Target, the KH type-2 domain of small ribosomal subunit protein uS3 from Leptospira borgpetersenii serovar Hardjo-bovis: IRKFIQSRFSNAGVVKVVIERFPEKINVNLHTAKPGIVIGQKGSNIEAVKKILKTMTEKPVNLNIIEVK

Starting binder, a 123-residue nanobody (VHH): EVQLVESGGGLVKPGGSLRLSCAASGFTVSSFHMAWFRQAPGKEREFVSAISNDGSIKYADSVKGRFTISRDNAKNSLYLQMNSLRAEDTAVYYCARVDVVYGPIRPSWADYWGQGTLVTVSS

This is the structural model for those sequences.
Amino acid sequence: IRKFIQSRFSNAGVVKVVIERFPEKINVNLHTAKPGIVIGQKGSNIEAVKKILKTMTEKPVNLNIIEVK
Amino acid sequence: EVQLVESGGGLVKPGGSLRLSCAASGFTVSSFHMAWFRQAPGKEREFVSAISNDGSIKYADSVKGRFTISRDNAKNSLYLQMNSLRAEDTAVYYCARVDVVYGPIRPSWADYWGQGTLVTVSS
């Protein structure tokens, strides 16, 4: 999971990825300097990422985007 | 099976109040991001309010100070208290489970939708 996110967002200023696993879900906390790039136009980039993460984990995935200055 | 069922809509005069409820099944409301959207006739579905899984709350600028989102974990339900209603608040209101929360929340970020409940604000 972590390597996939780092590879996908290598140009988005992602400085920290925190993954929290729970019995019913997975939280992925993305600390990024460039949240607009992570989200993409009309949210298209983050939508693609959430689909892949659901496939990889076989669980619901919550994505939290935390802006870093 | 995930289900969201909205209730509490109706006809109300300007300045009035309504409380919308959303009963969730198939998942725990407090473990996910939840949101209310609305759609006026002839318009696109728009963000109203959200409560994230950590309890952080967001409102659209048009409803700040008038609407309050909350949840009740014992009843596994989401609520929207709407005060000081205006004609422009007339819409079908939707409960949604969303998997991304940042800035203005987009409808495409929702996994599941309820059927909607109609709120009409008219003299």

The site spans target strands (K25, N27, V61 to I65, E67), helices (P35, I39, I46, E47, K50) and loops (E24, P60). All structures and binding effects are computed rather than measured. Each mutant is compared with the template, the best design so far, which is initially the starting nanobody. Numbering is sequential along each chain, not by an antibody scheme, and residues belong to the binder unless assigned to the target.

The W109M mutant is predicted to bind worse and is dropped. Neither it nor the template can be placed reliably on the target, so no contact explains the cost of exchanging this CDR3 ring for a flexible side chain.

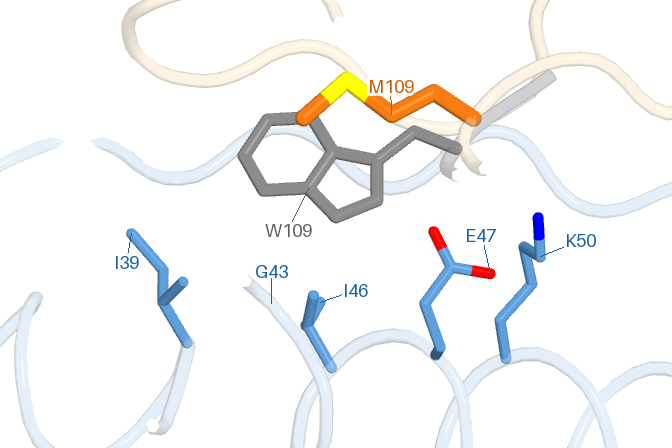
W109M, with the old side chain in gray, the new one in orange and target I39, G43, I46, E47 and K50 in blue. Only one of the repeated predictions is pictured each time, with dashes for its possible hydrogen bonds; some don't hold up in repeat predictions, and the text doesn't count them.

With D54S, the modelled interaction is essentially undisturbed. Removing this CDR2 charge leaves the binding geometry unresolved, and D54 stays.

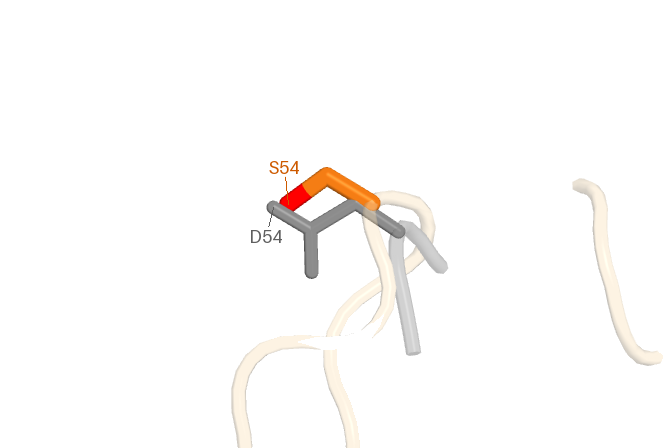
D54S, with no target residue near enough to be drawn.

T28N seems to leave predicted affinity intact. This polar exchange in CDR1 also yields no dependable pose and is not kept.

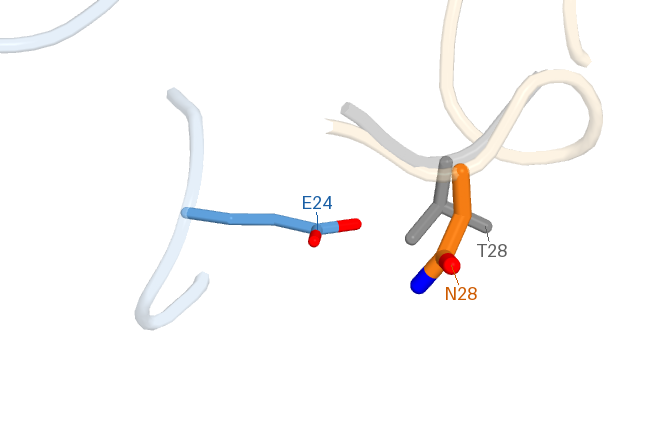
T28N with target E24.

Put simply, S31D is expected to make the binder stick about as before. In CDR1, where no contacts could previously be assigned, D31 packs against and forms a salt bridge with target K25, and its backbone hydrogen-bonds to target K25 and N62. These plausible contacts bring no clear gain, so S31 stays.

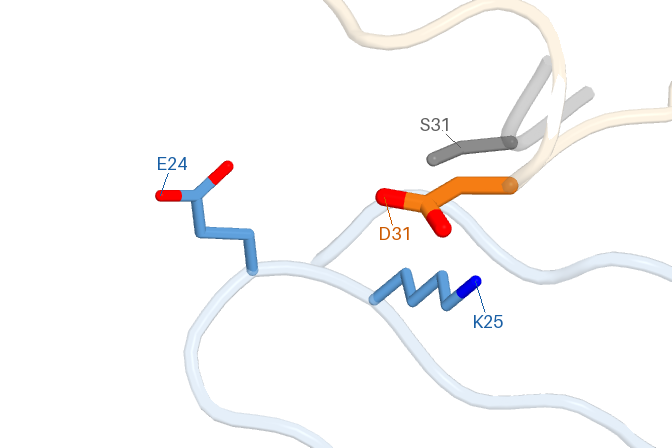
S31D with target E24 and K25.

For W109Y, computed affinity remains near that of the template, which is unchanged. The pose is still uncertain, but tolerance of tyrosine and not methionine suggests that this position prefers an aromatic ring.

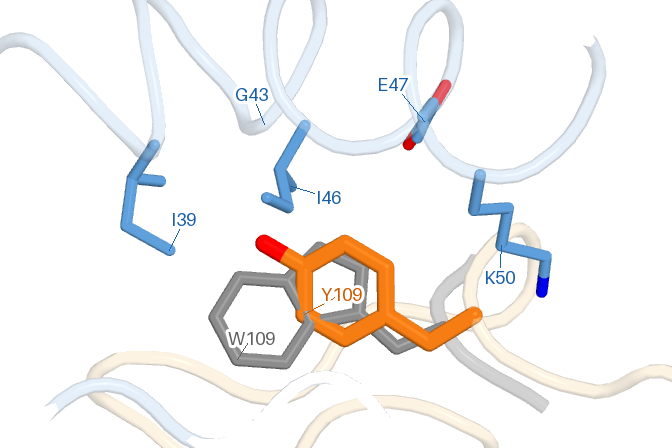
W109Y with target I39, I46, E47 and K50.

The N53D mutant is predicted to bind better and becomes the template. A defined pose replaces the uncertain one, with D53 in CDR2 forming a salt bridge to target K25. Aspartate is nearly the same shape as asparagine, so the added charge probably helps anchor the loop.

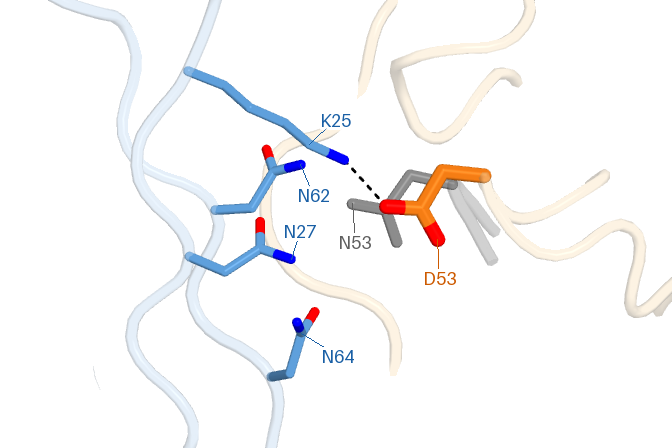
N53D with target K25, N27, N62 and N64.

Due to Y102R, the modelled interaction is undermined. Y102 in CDR3 rests against target P35, I39 and I65 and hydrogen-bonds to target E67, whereas the mutant has no reliable placement. Arginine could in principle pair with the glutamate, but presumably cannot replace the ring on this nonpolar patch.

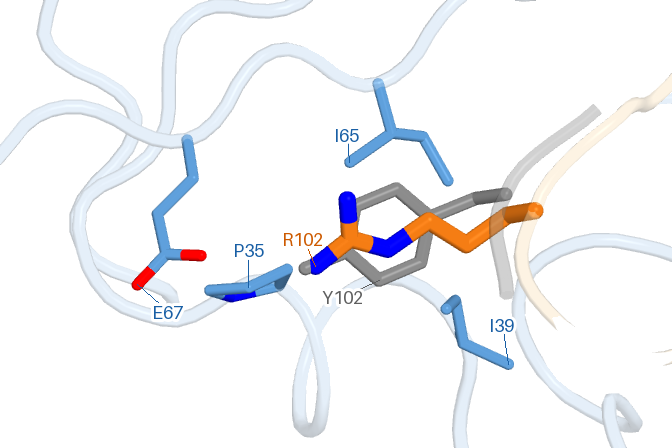
Y102R with target P35, I39, I65 and E67.

H33N appears to leave predicted affinity unchanged and is not adopted. H33 in CDR1 hydrogen-bonds to target N64, while N33 only grazes target N62 and N64. Y102 also loses its bond to target E67, but V101 gains backbone hydrogen bonds with target L63 and I65, which may compensate.

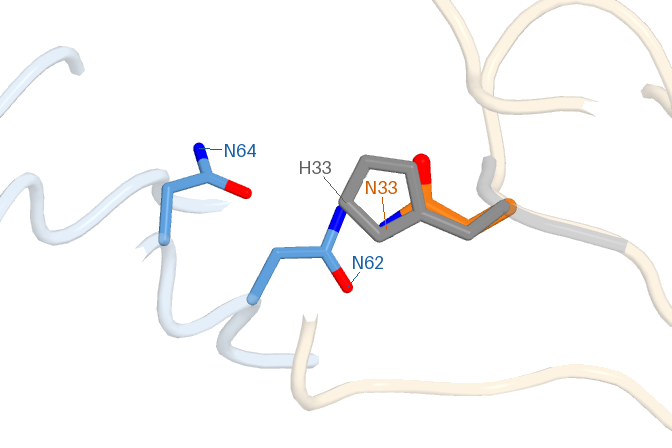
H33N with target N62 and N64.

In short, F27Y is expected to leave the binder holding about as tightly, and F27 stays. This CDR1 residue brushes target E24, and tyrosine makes no persistent contact. A new salt bridge from D111 to target K50 may offset the hydrogen bonds lost from T28 to target E24 and from S108 to target K50.

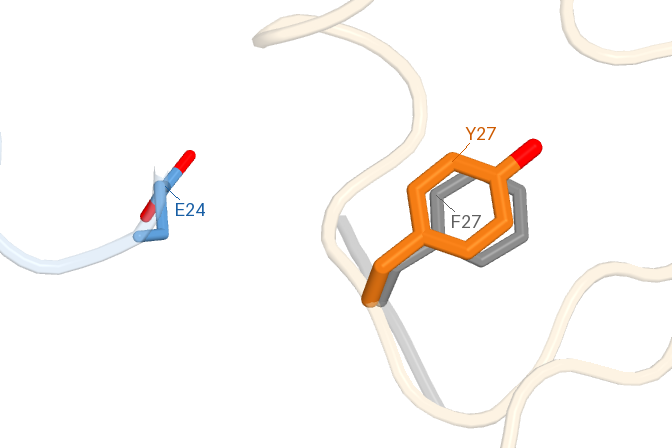
F27Y with target E24.

For R97Y, computed affinity falls below that of the template. R97, at the base of CDR3, has only marginal contact with target P60, yet tyrosine leaves the pose undefined. So small a contact hardly explains the loss; a rigid ring may disturb how the loop sits.

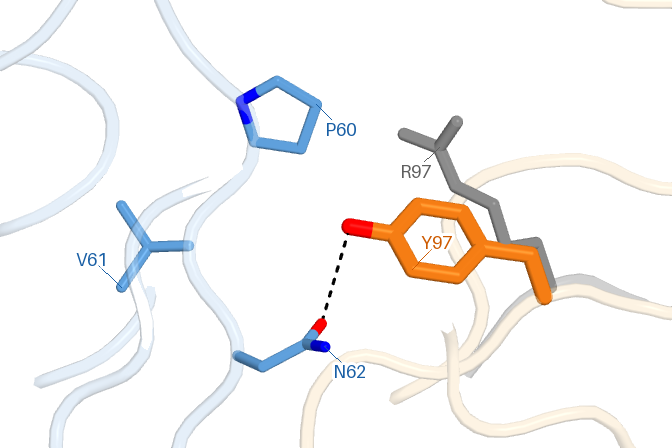
R97Y with target P60, V61 and N62.

The D99W mutant binds better in the prediction and is carried forward. D99 in CDR3 lies against target K50 and forms salt bridges with target K50 and K54. W99 gives up those bridges, keeps the backbone hydrogen bond with target L63, and packs against target I46, K50, L53, V61 and L63. Covering this largely nonpolar surface between helix and strand appears to be worth more than the charge pairs. Other contacts also shift, including a new hydrogen bond from D53 to target N27.

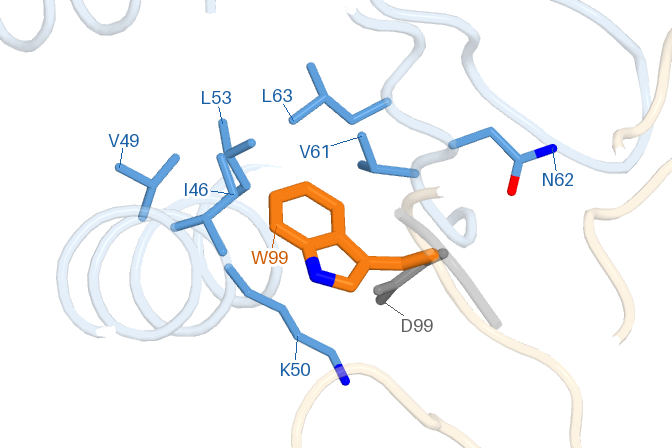
D99W with target I46, K50, L53, V61 and L63.

Owing to H33Y, the modelled interaction is severely weakened. H33 now sits against target N62 and hydrogen-bonds to target N64 and the backbone of target L63, while the mutant cannot be positioned with confidence. Since the smaller asparagine is tolerated in an earlier template, tyrosine is probably too large for this space.

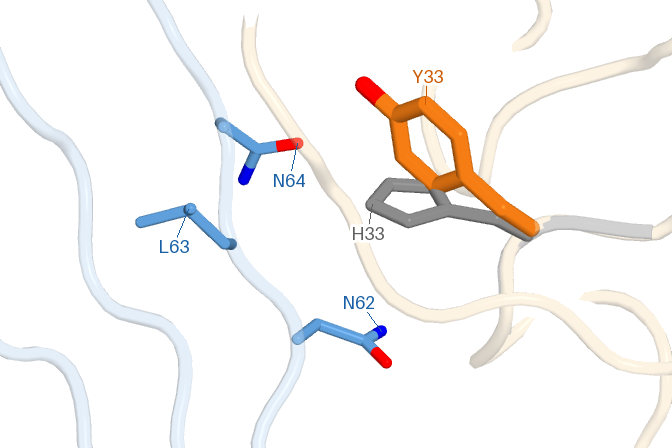
H33Y laid onto the earlier design's pose, with target N62, L63 and N64.

V101W seems to enhance predicted affinity and joins the template. V101 in CDR3 only skims target L63, whereas W101 packs against target N64 and makes backbone-to-backbone hydrogen bonds with target L63 and I65, as an added sheet strand would. Several hydrogen bonds from CDR1 and CDR2 to target N62 and L63 are lost. The same backbone pairing arises in H33N without a net gain, so the ring's packing may contribute to the benefit.

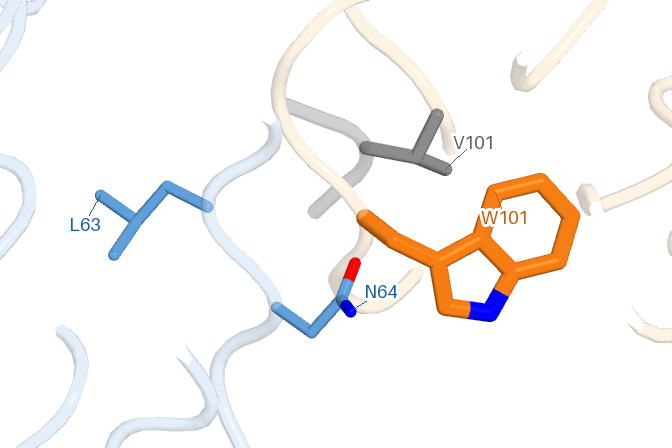
V101W with target L63 and N64.

Put simply, V100P is expected to make the binder stick far less tightly. V100 in CDR3 only lightly contacts target I46, L63 and I65, yet proline leaves no credible pose. Both neighbours pair with the target strand through their backbones, and proline's constrained geometry probably disrupts that arrangement.

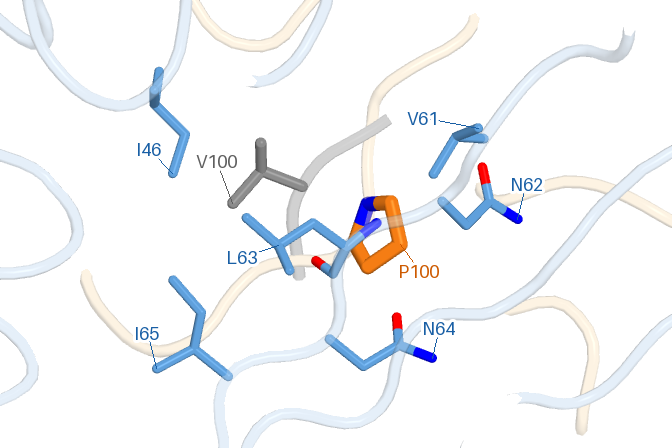
V100P laid onto the earlier design's pose, with target I46 and V61 to I65.

For R97Q, computed affinity improves over the template, and the mutation is kept. The faint contact with target P60 gives way to no lasting contact, and the T28 backbone loses a hydrogen bond to target E24, so contacts do not explain the gain. A smaller, neutral side chain may support CDR3 better than either arginine or tyrosine.

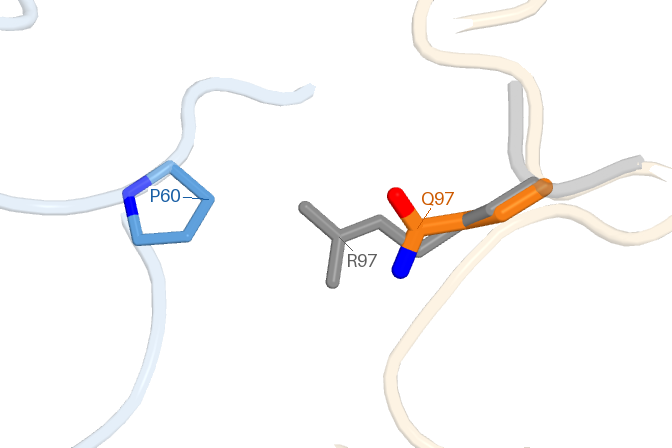
R97Q with target P60.

The V100F mutant is predicted to bind worse and is discarded. V100 here packs against target I46, and phenylalanine extends this to target I39, L63 and I65. However, H33 loses its contacts with target N62 and N64, and S31 its packing with target E24. The bulkier residue may shift the binder, gaining CDR3 contacts at the expense of these CDR1 ones.

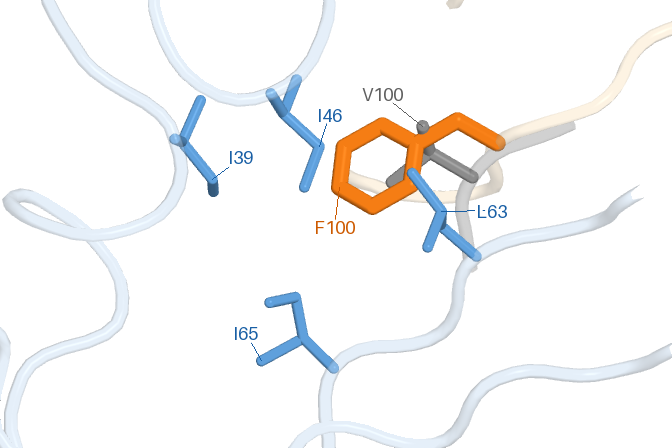
V100F with target I39, I46, L63 and I65.

Due to the reversion W99D, the modelled interaction is greatly undermined. Aspartate restores the salt bridges to target K50 and K54 and keeps the backbone bond, but forfeits packing against target I46, E47 and L63. Y102 also loses its bond to target E67. New contacts from R106, S108 and D111 do not compensate, supporting the inference that position 99 needs nonpolar bulk more than charge.

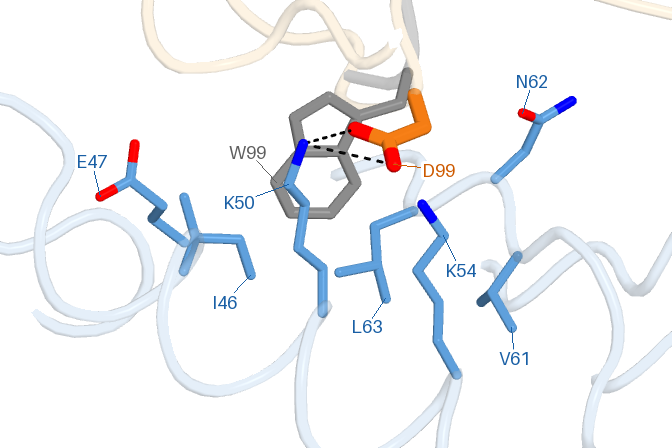
W99D with target I46, E47, K50, K54 and L63.

W109V seems to diminish predicted affinity sharply. W109 leans on target I39, whereas valine scarcely reaches target I46, and the bond from Y102 to target E67 is again lost. Together with the methionine and tyrosine mutants, this suggests a need for a broad aromatic side chain, perhaps to brace CDR3 as well as to touch the target.

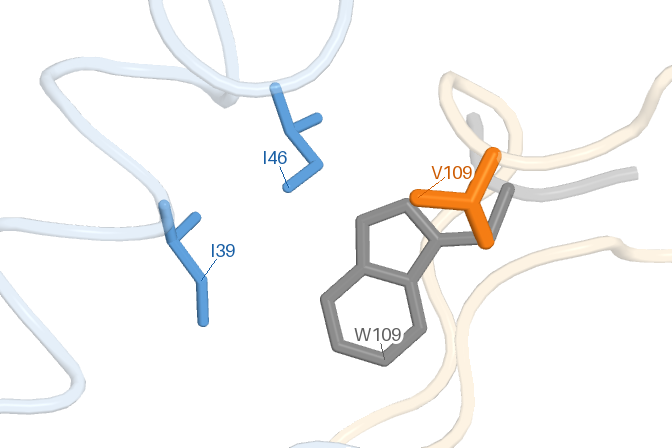
W109V with target I39 and I46.

The best design, N53D+R97Q+D99W+V101W, has a confidently modelled interface and is predicted to bind far better than the starting nanobody.

Final sequence: EVQLVESGGGLVKPGGSLRLSCAASGFTVSSFHMAWFRQAPGKEREFVSAISDDGSIKYADSVKGRFTISRDNAKNSLYLQMNSLRAEDTAVYYCAQVWVWYGPIRPSWADYWGQGTLVTVSS

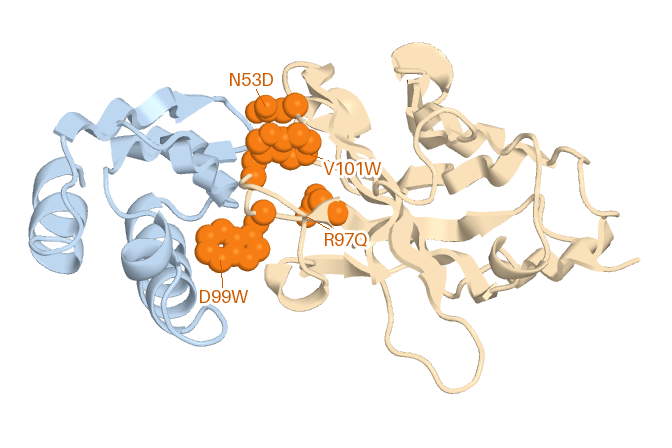
The final complex, with the target in pale blue, the binder in pale orange and the side chains that differ from the start as orange spheres.

Against this target, the predictions favor a CDR3 whose backbone pairs with target L63 and I65 and whose aromatic side chains cover the surrounding surface. W99 lies against target I46, E47, K50 and L63, W101 against target N64, Y102 against target P35, I39 and I65, and W109 against target I39. A modest nonpolar residue such as valine suits position 100, and glutamine is preferred at 97 despite making no steady contact.

Around this core, they favor an acid at 53 for target K25 and a compact polar residue at 33 beside target N62 and N64. S31 and F32 meet target E24 and K25, and D111 pairs with target K50, although F32 and D111 are untested by mutation. The predictions disfavor proline or phenylalanine at 100, tyrosine at 33 or 97, methionine or valine at 109, and trading the rings at 99 or 102 for charged side chains, even where the target offers an opposite charge nearby.